# Nanobody substitutions at a strand and helix of a bacterial acetyltransferase

The site on this bacterial acetyltransferase posed a mixed chemical problem. A strand offered backbone hydrogen bonds, while the helix beside it ran from small residues to long, charged ones. A nanobody had to complement all of these features in a single orientation.

Target sequence: MLVADRDGAIVGYVCYGPTPMTEGTYDLYWIASDPQVRGQGVGASLVSGMEGDLRRQKARIIRVETSATEAYGPTRGFYASMKYNEEARIRDFYKVGDDLIILTKRV

Starting nanobody sequence: QVKLQESGGGLVQPGESLTLSCAVSVRLSSLLEVGWYRQAPGKQREMVASILANGFALYLDSVKGRFTVSRDNTKNTVKLQMNSLKPEDTAIYYCNALRLERGTIEIYWGQGTQVTVSS

In silico complex, binder last:
């Protein structure tokens, strides 16, 4: 887990790790930032730091799981801005009308 | 080519402090990220702390509050202040940098400096 610091305060964190039974595939498990510092690039910095660390570990694929629902639209937009793309979708995975989307970035 | 030279490692007792320094052969502003990794015997190399081009510092959660990474753009150096050292911090510490070169992110490593915290 990496934490982001701004002026001595923790402003966010990212948790990630290897995908079991794979060579070079990693999952982003969880990412969060302090809502009081939204719009200051904390999320992008955390993802960039994670990606840099994973490049040093010779990662090939970074996976992110998210929901297709409207509530997760801003999340999907964020990852699109970071050049993640939809790789797969499982319809009704969470419940009827709530699909799983698997986003990936090749590194 | 980017050359990285670490210094400041040594043997200390638990609770003591060390400052690691990394001399960088290019302007720090040319790097996407610069920071510190460590590798304990029999373990994989892990990120400890880094500074991104935009000035954010990132830390391994277990060292946040004890370790502080900083850079001095005038001296082209990156430092790791390590306080409240524990035996589990024993490792070889490496300076590391990422640089965008002709569309490819290149990774550079220093030779490493040993930090030993007696048990």
């Amino acid at each position: 887990m990496l934490v982001a610091d701004r002026d001595g305060a923790i402003v966010g964190y990212v948790c990630y790790g290897p995908t079991p039974m794979t060579e070079g595939t990693y999952d982003l498990y969880w990412i969060a930032s302090d809502p009081q510092v939204r719009g200051q690039g904390v999320g992008a910095s955390l993802v960039s730091g994670m990606e840099g660390d994973l490049r040093r570990q010779k990662a090939r694929i970074i996976r992110v799981e998210t929901s297709a629902t409207e509530a997760y639209g801003p999340t999907r937009g964020f990852y699109a801005s970071m050049k993640y793309n939809e790789e797969a979708r499982i319809r009704d995975f969470y419940k009827v009308g709530d699909d799983l989307i698997i986003l990936t970035k090749r590194v | 080519q980017v050359k990285l030279q670490e210094s400041g490692g040594g043997l200390v007792q638990p609770g003591e402090s060390l400052t690691l320094s990394c001399a960088v052969s290019v302007r720090l502003s040319s790097l996407l990220e610069v920071g510190w990794y460590r590798q304990a015997p029999g373990k994989q190399r892990e990120m400890v702390a880094s500074i991104l081009a935009n000035g954010f510092a990132l830390y391994l959660d277990s060292v946040k509050g004890r370790f502080t990474v900083s850079r001095d753009n005038t001296k082209n150096t990156v430092k790791l202040q390590m306080n409240s050292l524990k035996p589990e911090d024993t490792a070889i510490y490496y300076c590391n940098a990422l640089r965008l070169e002709r569309g490819t992110i290149e990774i550079y490593w220093g030779q490493g400096t040993q930090v030993t915290v007696s048990s």

All structures and changes in binding described here were computed, and none was measured experimentally. Residues were numbered sequentially along each chain, not by an antibody scheme.

In the starting model, the backbones of binder Ala57, Tyr59 and Asp61 paired with those of target Asp5, Val3 and Met1, respectively. Binder Leu58, in CDR2, lay against target Ala4 on the strand and Gly49 on the helix. Farther along that helix, target Arg56 was surrounded by binder Glu33 from CDR1, Tyr37 and Trp109 from the framework, and Asn96, Leu98 and Ile107 from CDR3.

## 1. Leu58Ala and Tyr59Thr

Binder substitutions Leu58Ala and Tyr59Thr were together strongly disfavored by the calculation. The leucine had touched target Ala4 and Gly49, and the tyrosine had rested on target Asp5 while pairing with the Val3 backbone. The candidate could not be placed reliably. Shortening both side chains plausibly removed useful packing, although their effects were not separated.

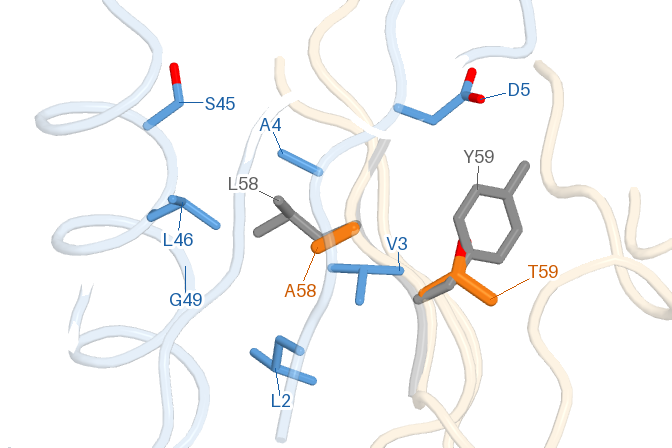
Leu58Ala and Tyr59Thr overlaid on the earlier pose near target Ala4, Asp5 and Gly49, with old side chains gray, new ones orange and target residues blue. Throughout, dashed lines are the polar contacts of just the one model drawn; only those that persist from model to model count as bonds in the text.

## 2. Glu33Leu, Phe56His, Ala57Gln and Leu98Ala

Combining Glu33Leu, Phe56His, Ala57Gln and Leu98Ala was predicted to diminish binding greatly. The changes removed the carboxylate that had paired with target Arg56, trimmed a leucine lying against target Gly52 and Arg56, and made the ring beside target Val42 more polar. No dependable complex emerged, and no single substitution could be blamed.

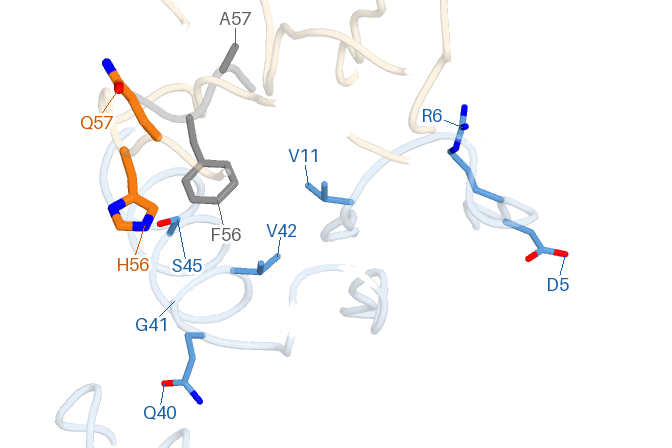
Phe56His and Ala57Gln with target Asp5, Arg6, Val42 and Ser45.

## 3. Glu33Pro, Asn54Tyr, Leu58Tyr and Tyr59Asn

The candidate carrying Glu33Pro, Asn54Tyr, Leu58Tyr and Tyr59Asn was predicted to be highly deleterious. Proline could not reproduce the salt bridge to target Arg56, and bulky rings replaced both the hydrogen-bond partner of target Ser45 and the leucine over target Gly49. Lost charge or crowding may have contributed, but the modelled orientation was too uncertain to tell.

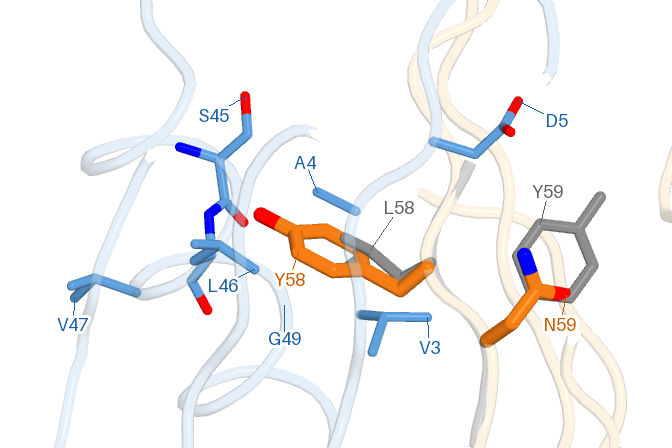
Leu58Tyr and Tyr59Asn overlaid on the earlier pose near target Val3, Asp5 and Gly49.

## 4. Glu33Asp

Glu33Asp was predicted to be beneficial, and this candidate replaced the starting sequence as the best design so far. Aspartate kept the salt bridge to target Arg56 with a side chain one methylene shorter, while binder Tyr37 lost its hydrogen bond to that arginine. A less flexible acid may have suited the pairing, but the contacts alone did not explain the gain.

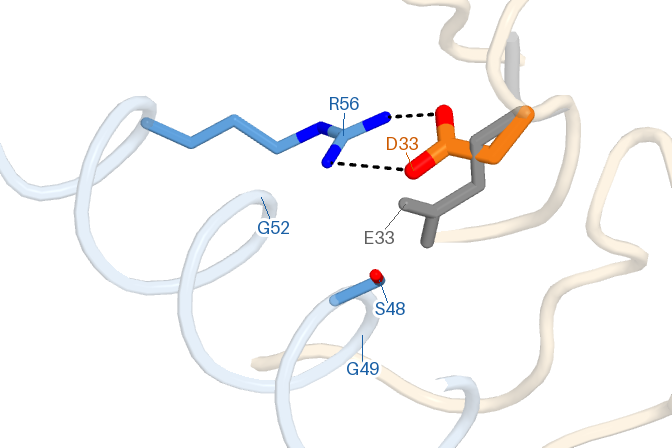
Glu33Asp with target Gly52 and Arg56.

## 5. Asn96Tyr

The calculation strongly disfavored Asn96Tyr. Asparagine had both hydrogen-bonded to and rested against target Arg56, whereas the tyrosine candidate found no well-defined placement. The larger side chain may have been hard to accommodate among the neighbors it had in this design, including binder Leu98 and Ile107.

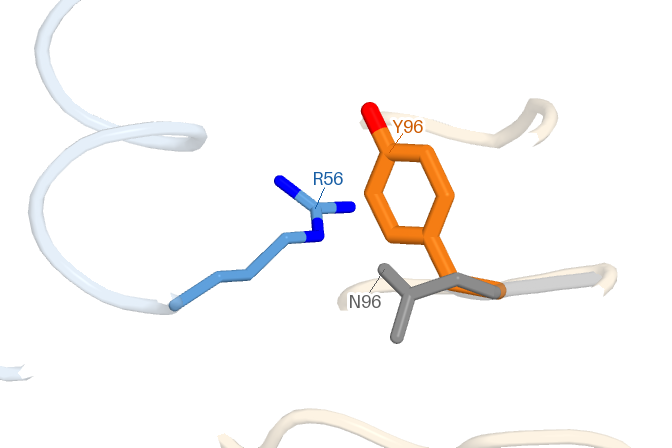
Asn96Tyr overlaid on the earlier pose beside target Arg56.

## 6. Asp33Glu, Phe56Ile, Ala57Thr and Ile107Thr

Together, Asp33Glu, Phe56Ile, Ala57Thr and Ile107Thr were predicted to diminish binding sharply. The nanobody shifted, so that its residue 33 hydrogen-bonded to target Ser45 instead of pairing with Arg56, and its residue 57 left the target Asp5 backbone. Binder Ile56 only grazed target Ser81 and Met82, while binder Thr107 moved to target Asp5 and Arg6. So broad a rearrangement revealed little about any one substitution.

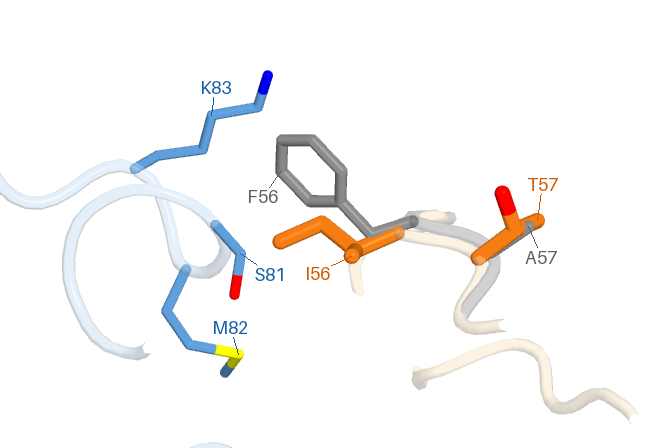
Phe56Ile and Ala57Thr near target Ser81, Met82 and Lys83, with the old binder overlaid on the new pose.

## 7. Leu58Ile

Leu58Ile was predicted to be deleterious. Isoleucine retained contact with target Ala4 but exchanged Gly49 on the helix for Leu2 on the strand. Because the two side chains are isomers, the result pointed to shape: leucine, which branches farther from the backbone, appeared better able to span strand and helix.

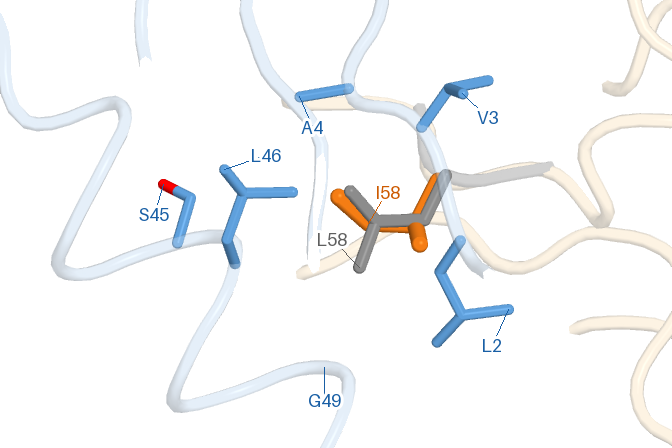
Leu58Ile with target Leu2, Ala4 and Gly49.

## 8. Asp33Ile

Introducing Asp33Ile was strongly disfavored by the calculation. A hydrocarbon replaced the acid paired with target Arg56, and no reliable complex was obtained. The arginine probably needed a nearby negative charge from the binder, which Asp33 had supplied in this design.

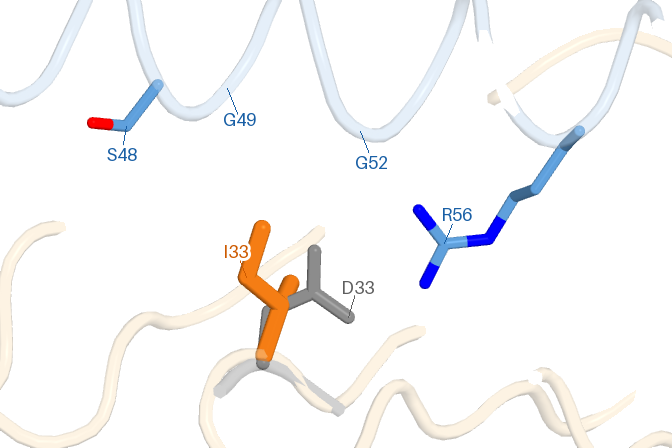
Asp33Ile overlaid on the earlier pose near target Gly52 and Arg56.

## 9. Asn54Asp and Leu58Ser

Asn54Asp with Leu58Ser was predicted to be severely deleterious. The first put a charge on the group that had hydrogen-bonded to target Ser45, and the second left a small hydroxyl where leucine had covered target Ala4 and Gly49. The orientation was unresolved, so the loss of nonpolar packing remained only a plausible cause.

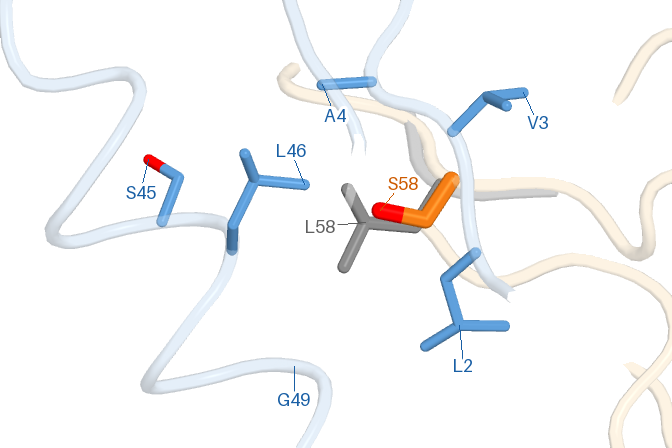
Leu58Ser overlaid on the earlier pose near target Ala4 and Gly49.

## 10. Asn54Arg

Predicted binding was greatly diminished by Asn54Arg. The hydrogen bond to target Ser45 disappeared, and the arginine merely brushed target Ala44. Binder Tyr37 regained its bond to target Arg56 and binder Phe56 reached target Val11, but these did not compensate. A short amide seemed better matched to the serine hydroxyl than a long cation.

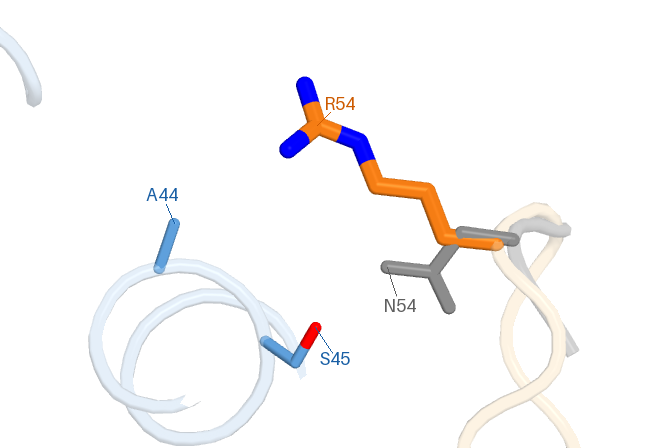
Asn54Arg with target Ala44 and Ser45.

## 11. Leu58Tyr and Asn96Gln

The pair Leu58Tyr and Asn96Gln was heavily disfavored by the calculation, which gave no trustworthy placement. Tyrosine may have been too large for the space leucine had occupied against target Ala4 and Gly49. Glutamine also lengthened the amide side chain that had bonded to target Arg56, so either change could have been responsible.

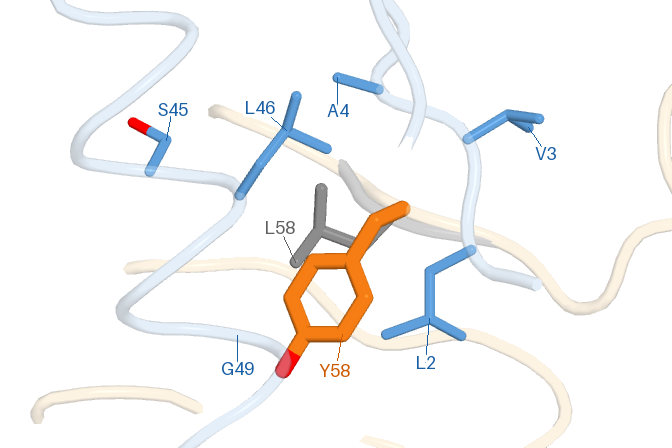
Leu58Tyr overlaid on the earlier pose near target Ala4, Leu46 and Gly49.

## 12. Phe56Ile and Ala57Lys

Phe56Ile and Ala57Lys were jointly predicted to boost binding, and both joined Asp33 in the best design so far. Isoleucine kept the packing against target Arg6 and Val42 but not Ser45, and binder Leu98 lost contact with target Gly52. Lysine preserved the backbone hydrogen bond to target Asp5. Its charge may have complemented that aspartate, but it formed no salt bridge, and the source of the gain remained unclear.

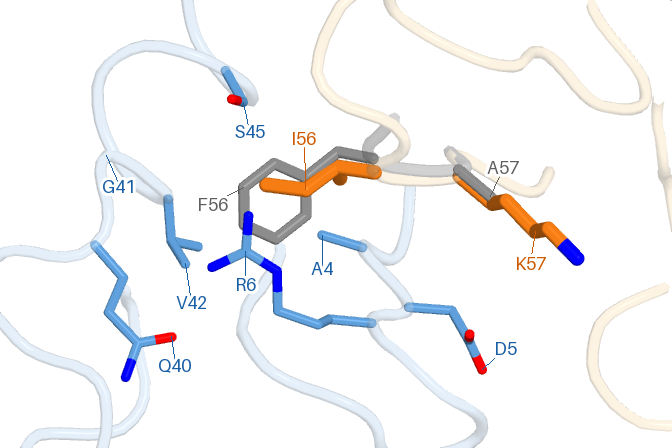
Phe56Ile and Ala57Lys with target Asp5, Arg6 and Val42.

## 13. Leu98Arg

A strongly deleterious effect was predicted for Leu98Arg. Whereas leucine had lain against target Arg56, arginine hydrogen-bonded to target Ser48 and brought its positive charge close to target Arg55. Binder Asp33, Tyr37 and Leu58 lost their respective interactions with target Arg56, Asp53 and Gly49. Charge repulsion probably unsettled the fit along the helix.

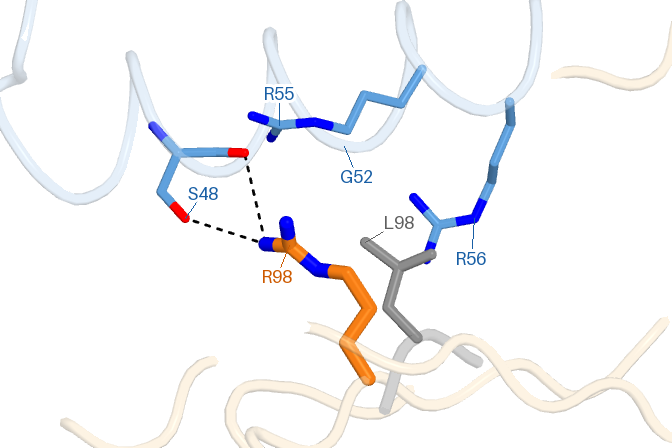
Leu98Arg with target Ser48, Arg55 and Arg56.

## 14. Asn96Tyr, Leu98Glu, Arg99Gln and Ile107Thr

The calculation favored the combination of Asn96Tyr, Leu98Glu, Arg99Gln and Ile107Thr, and all four were carried forward. Binder Glu98 formed salt bridges with target Arg55 and Arg56, where leucine had offered only packing. Binder Tyr96 kept the hydrogen bonding and packing with target Arg56, and binder Thr107 still touched that residue, though no longer Arg55. Binder residue 99 made no persistent contact before or after.

Elsewhere, binder Tyr37 recovered its hydrogen bond to target Arg56, and binder Arg45 gained a backbone hydrogen bond to target Gln57. Binder Ile56 left target Val42, and binder Asp33 lost its salt bridge, suggesting that Glu98 had taken over as the counter-charge. No substitution could be credited individually, but the acceptance of Tyr96, disfavored alone in candidate 5, implied that its effect depended on the surrounding residues.

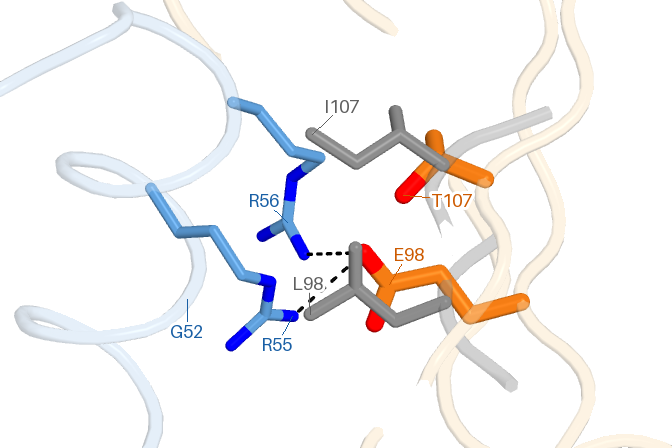
Leu98Glu and Ile107Thr with target Gly52, Arg55 and Arg56.

## 15. Lys57Asn and Leu58Val

Lys57Asn combined with Leu58Val was predicted to diminish binding substantially. The nanobody moved, and neither residue kept a stable contact, ending the backbone pairing with target Asp5 and the packing against Ala4 and Gly49. Binder Leu52 and Asn54 also parted from target Ser45. Valine may have been too short to span strand and helix, although its effect was not isolated.

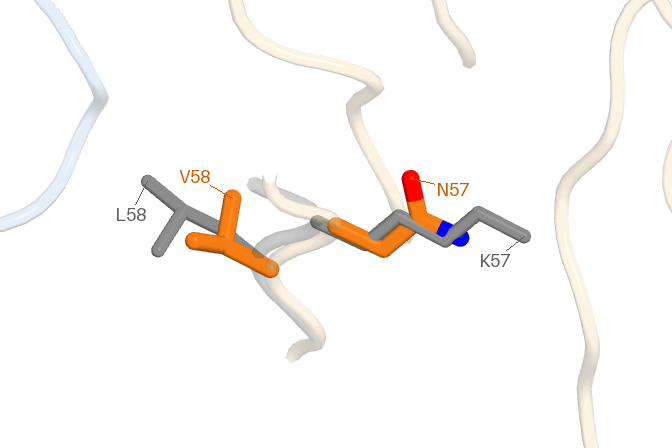
Lys57Asn and Leu58Val, with the old binder overlaid on the new pose and no target residue near enough to draw.

## 16. Glu98Arg

Glu98Arg was strongly disfavored by the calculation. The salt bridges to target Arg55 and Arg56 vanished, and the new arginine found no lasting partner. Binder Tyr37 lost its hydrogen bonds to target Asp53 and Arg56, and new contacts elsewhere, including one from binder Asn54 to target Arg6, did not offset the losses. As in candidate 13, a cation here appeared incompatible with the target's adjacent arginines.

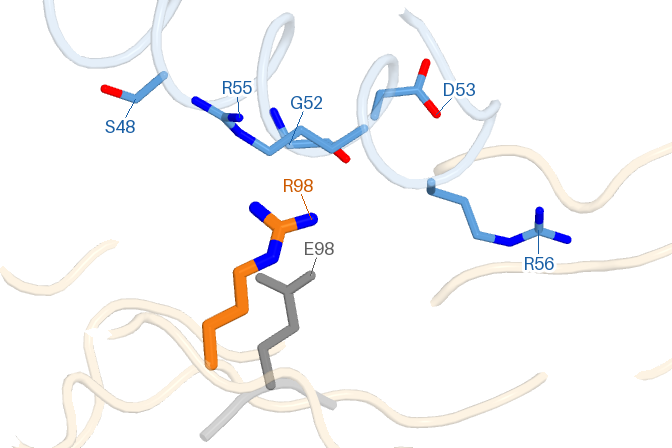
Glu98Arg with target Asp53, Arg55 and Arg56.

## 17. Leu58Val, Tyr59Trp, Tyr96Val and Glu98Ser

The set of Leu58Val, Tyr59Trp, Tyr96Val and Glu98Ser was predicted to be highly deleterious. It resized two residues along the target strand while removing a hydrogen-bonding group and a negative charge from beside target Arg56. Both parts of the interface may have suffered, but no credible arrangement was available to show how.

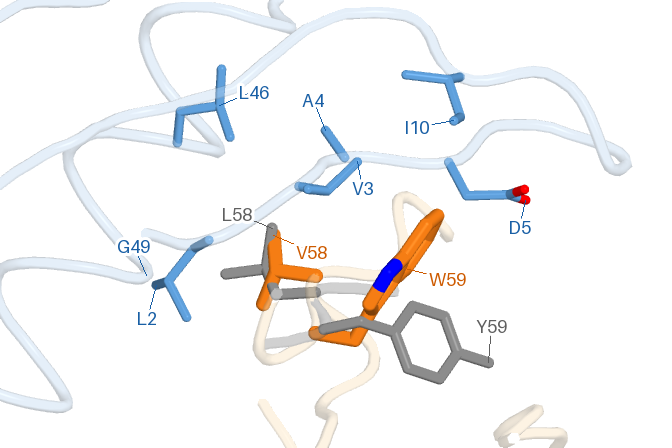
Leu58Val and Tyr59Trp with target Val3, Ala4, Asp5 and Gly49.

## 18. Ile105Thr

Ile105Thr was predicted to be roughly neutral and was not retained. Isoleucine had rested against target Arg55, which threonine only skimmed. That packing apparently mattered little, perhaps because binder Glu98 also engaged the arginine.

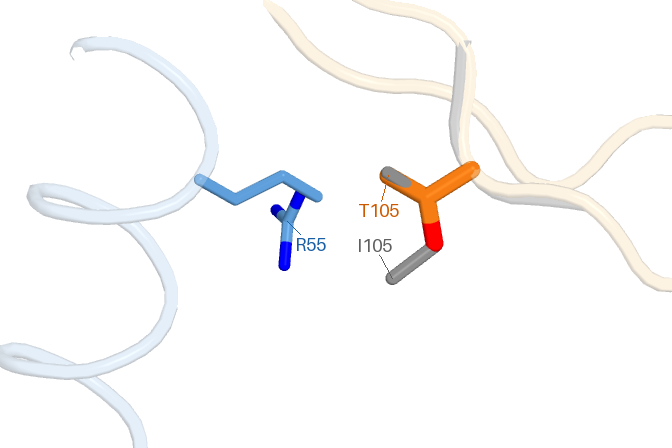
Ile105Thr with target Arg55.

## Final design and preferences of the site

Candidate 14 was the best overall and was strongly favored over the starting nanobody by the calculation. It carried Glu33Asp, Phe56Ile, Ala57Lys, Asn96Tyr, Leu98Glu, Arg99Gln and Ile107Thr.

Final nanobody sequence: QVKLQESGGGLVQPGESLTLSCAVSVRLSSLLDVGWYRQAPGKQREMVASILANGIKLYLDSVKGRFTVSRDNTKNTVKLQMNSLKPEDTAIYYCYAEQLERGTIETYWGQGTQVTVSS

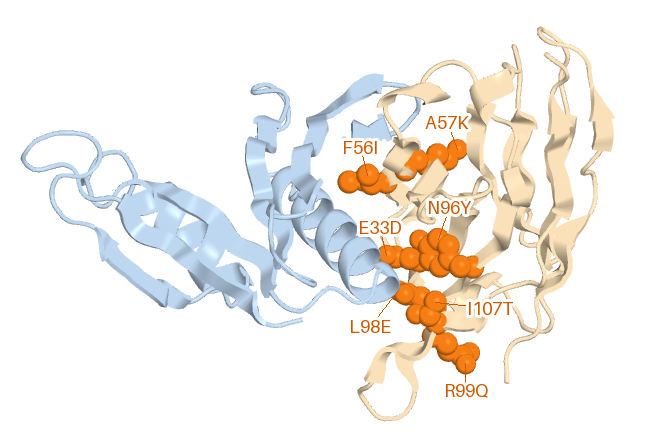
The final complex, with the target pale blue, the binder pale orange and side chains that differ from the start as orange spheres.

Along the target strand, the predictions favored keeping the backbone pairing through binder positions 57, 59 and 61, accompanied by a salt bridge from binder Lys64 to target Asp5. Leucine was preferred at binder position 58, where it spanned target Ala4 and Gly49. Every candidate that replaced it fared worse, although only isoleucine was tested alone. At binder position 54, the short, neutral asparagine was the favored partner for target Ser45.

On the helix, the predictions favored an acid within reach of target Arg56, supplied first by binder position 33 and finally by Glu98, which also reached target Arg55. Binder Tyr37 and Tyr96 added hydrogen bonds and packing around target Arg56, supported by binder Thr107 and Trp109, although Tyr96 was accepted only alongside other changes. Binder position 105 tolerated a smaller, polar residue. The calculations argued against arginine at binder position 54 or 98, reshaping Leu58, and leaving the target's arginines without a negatively charged partner.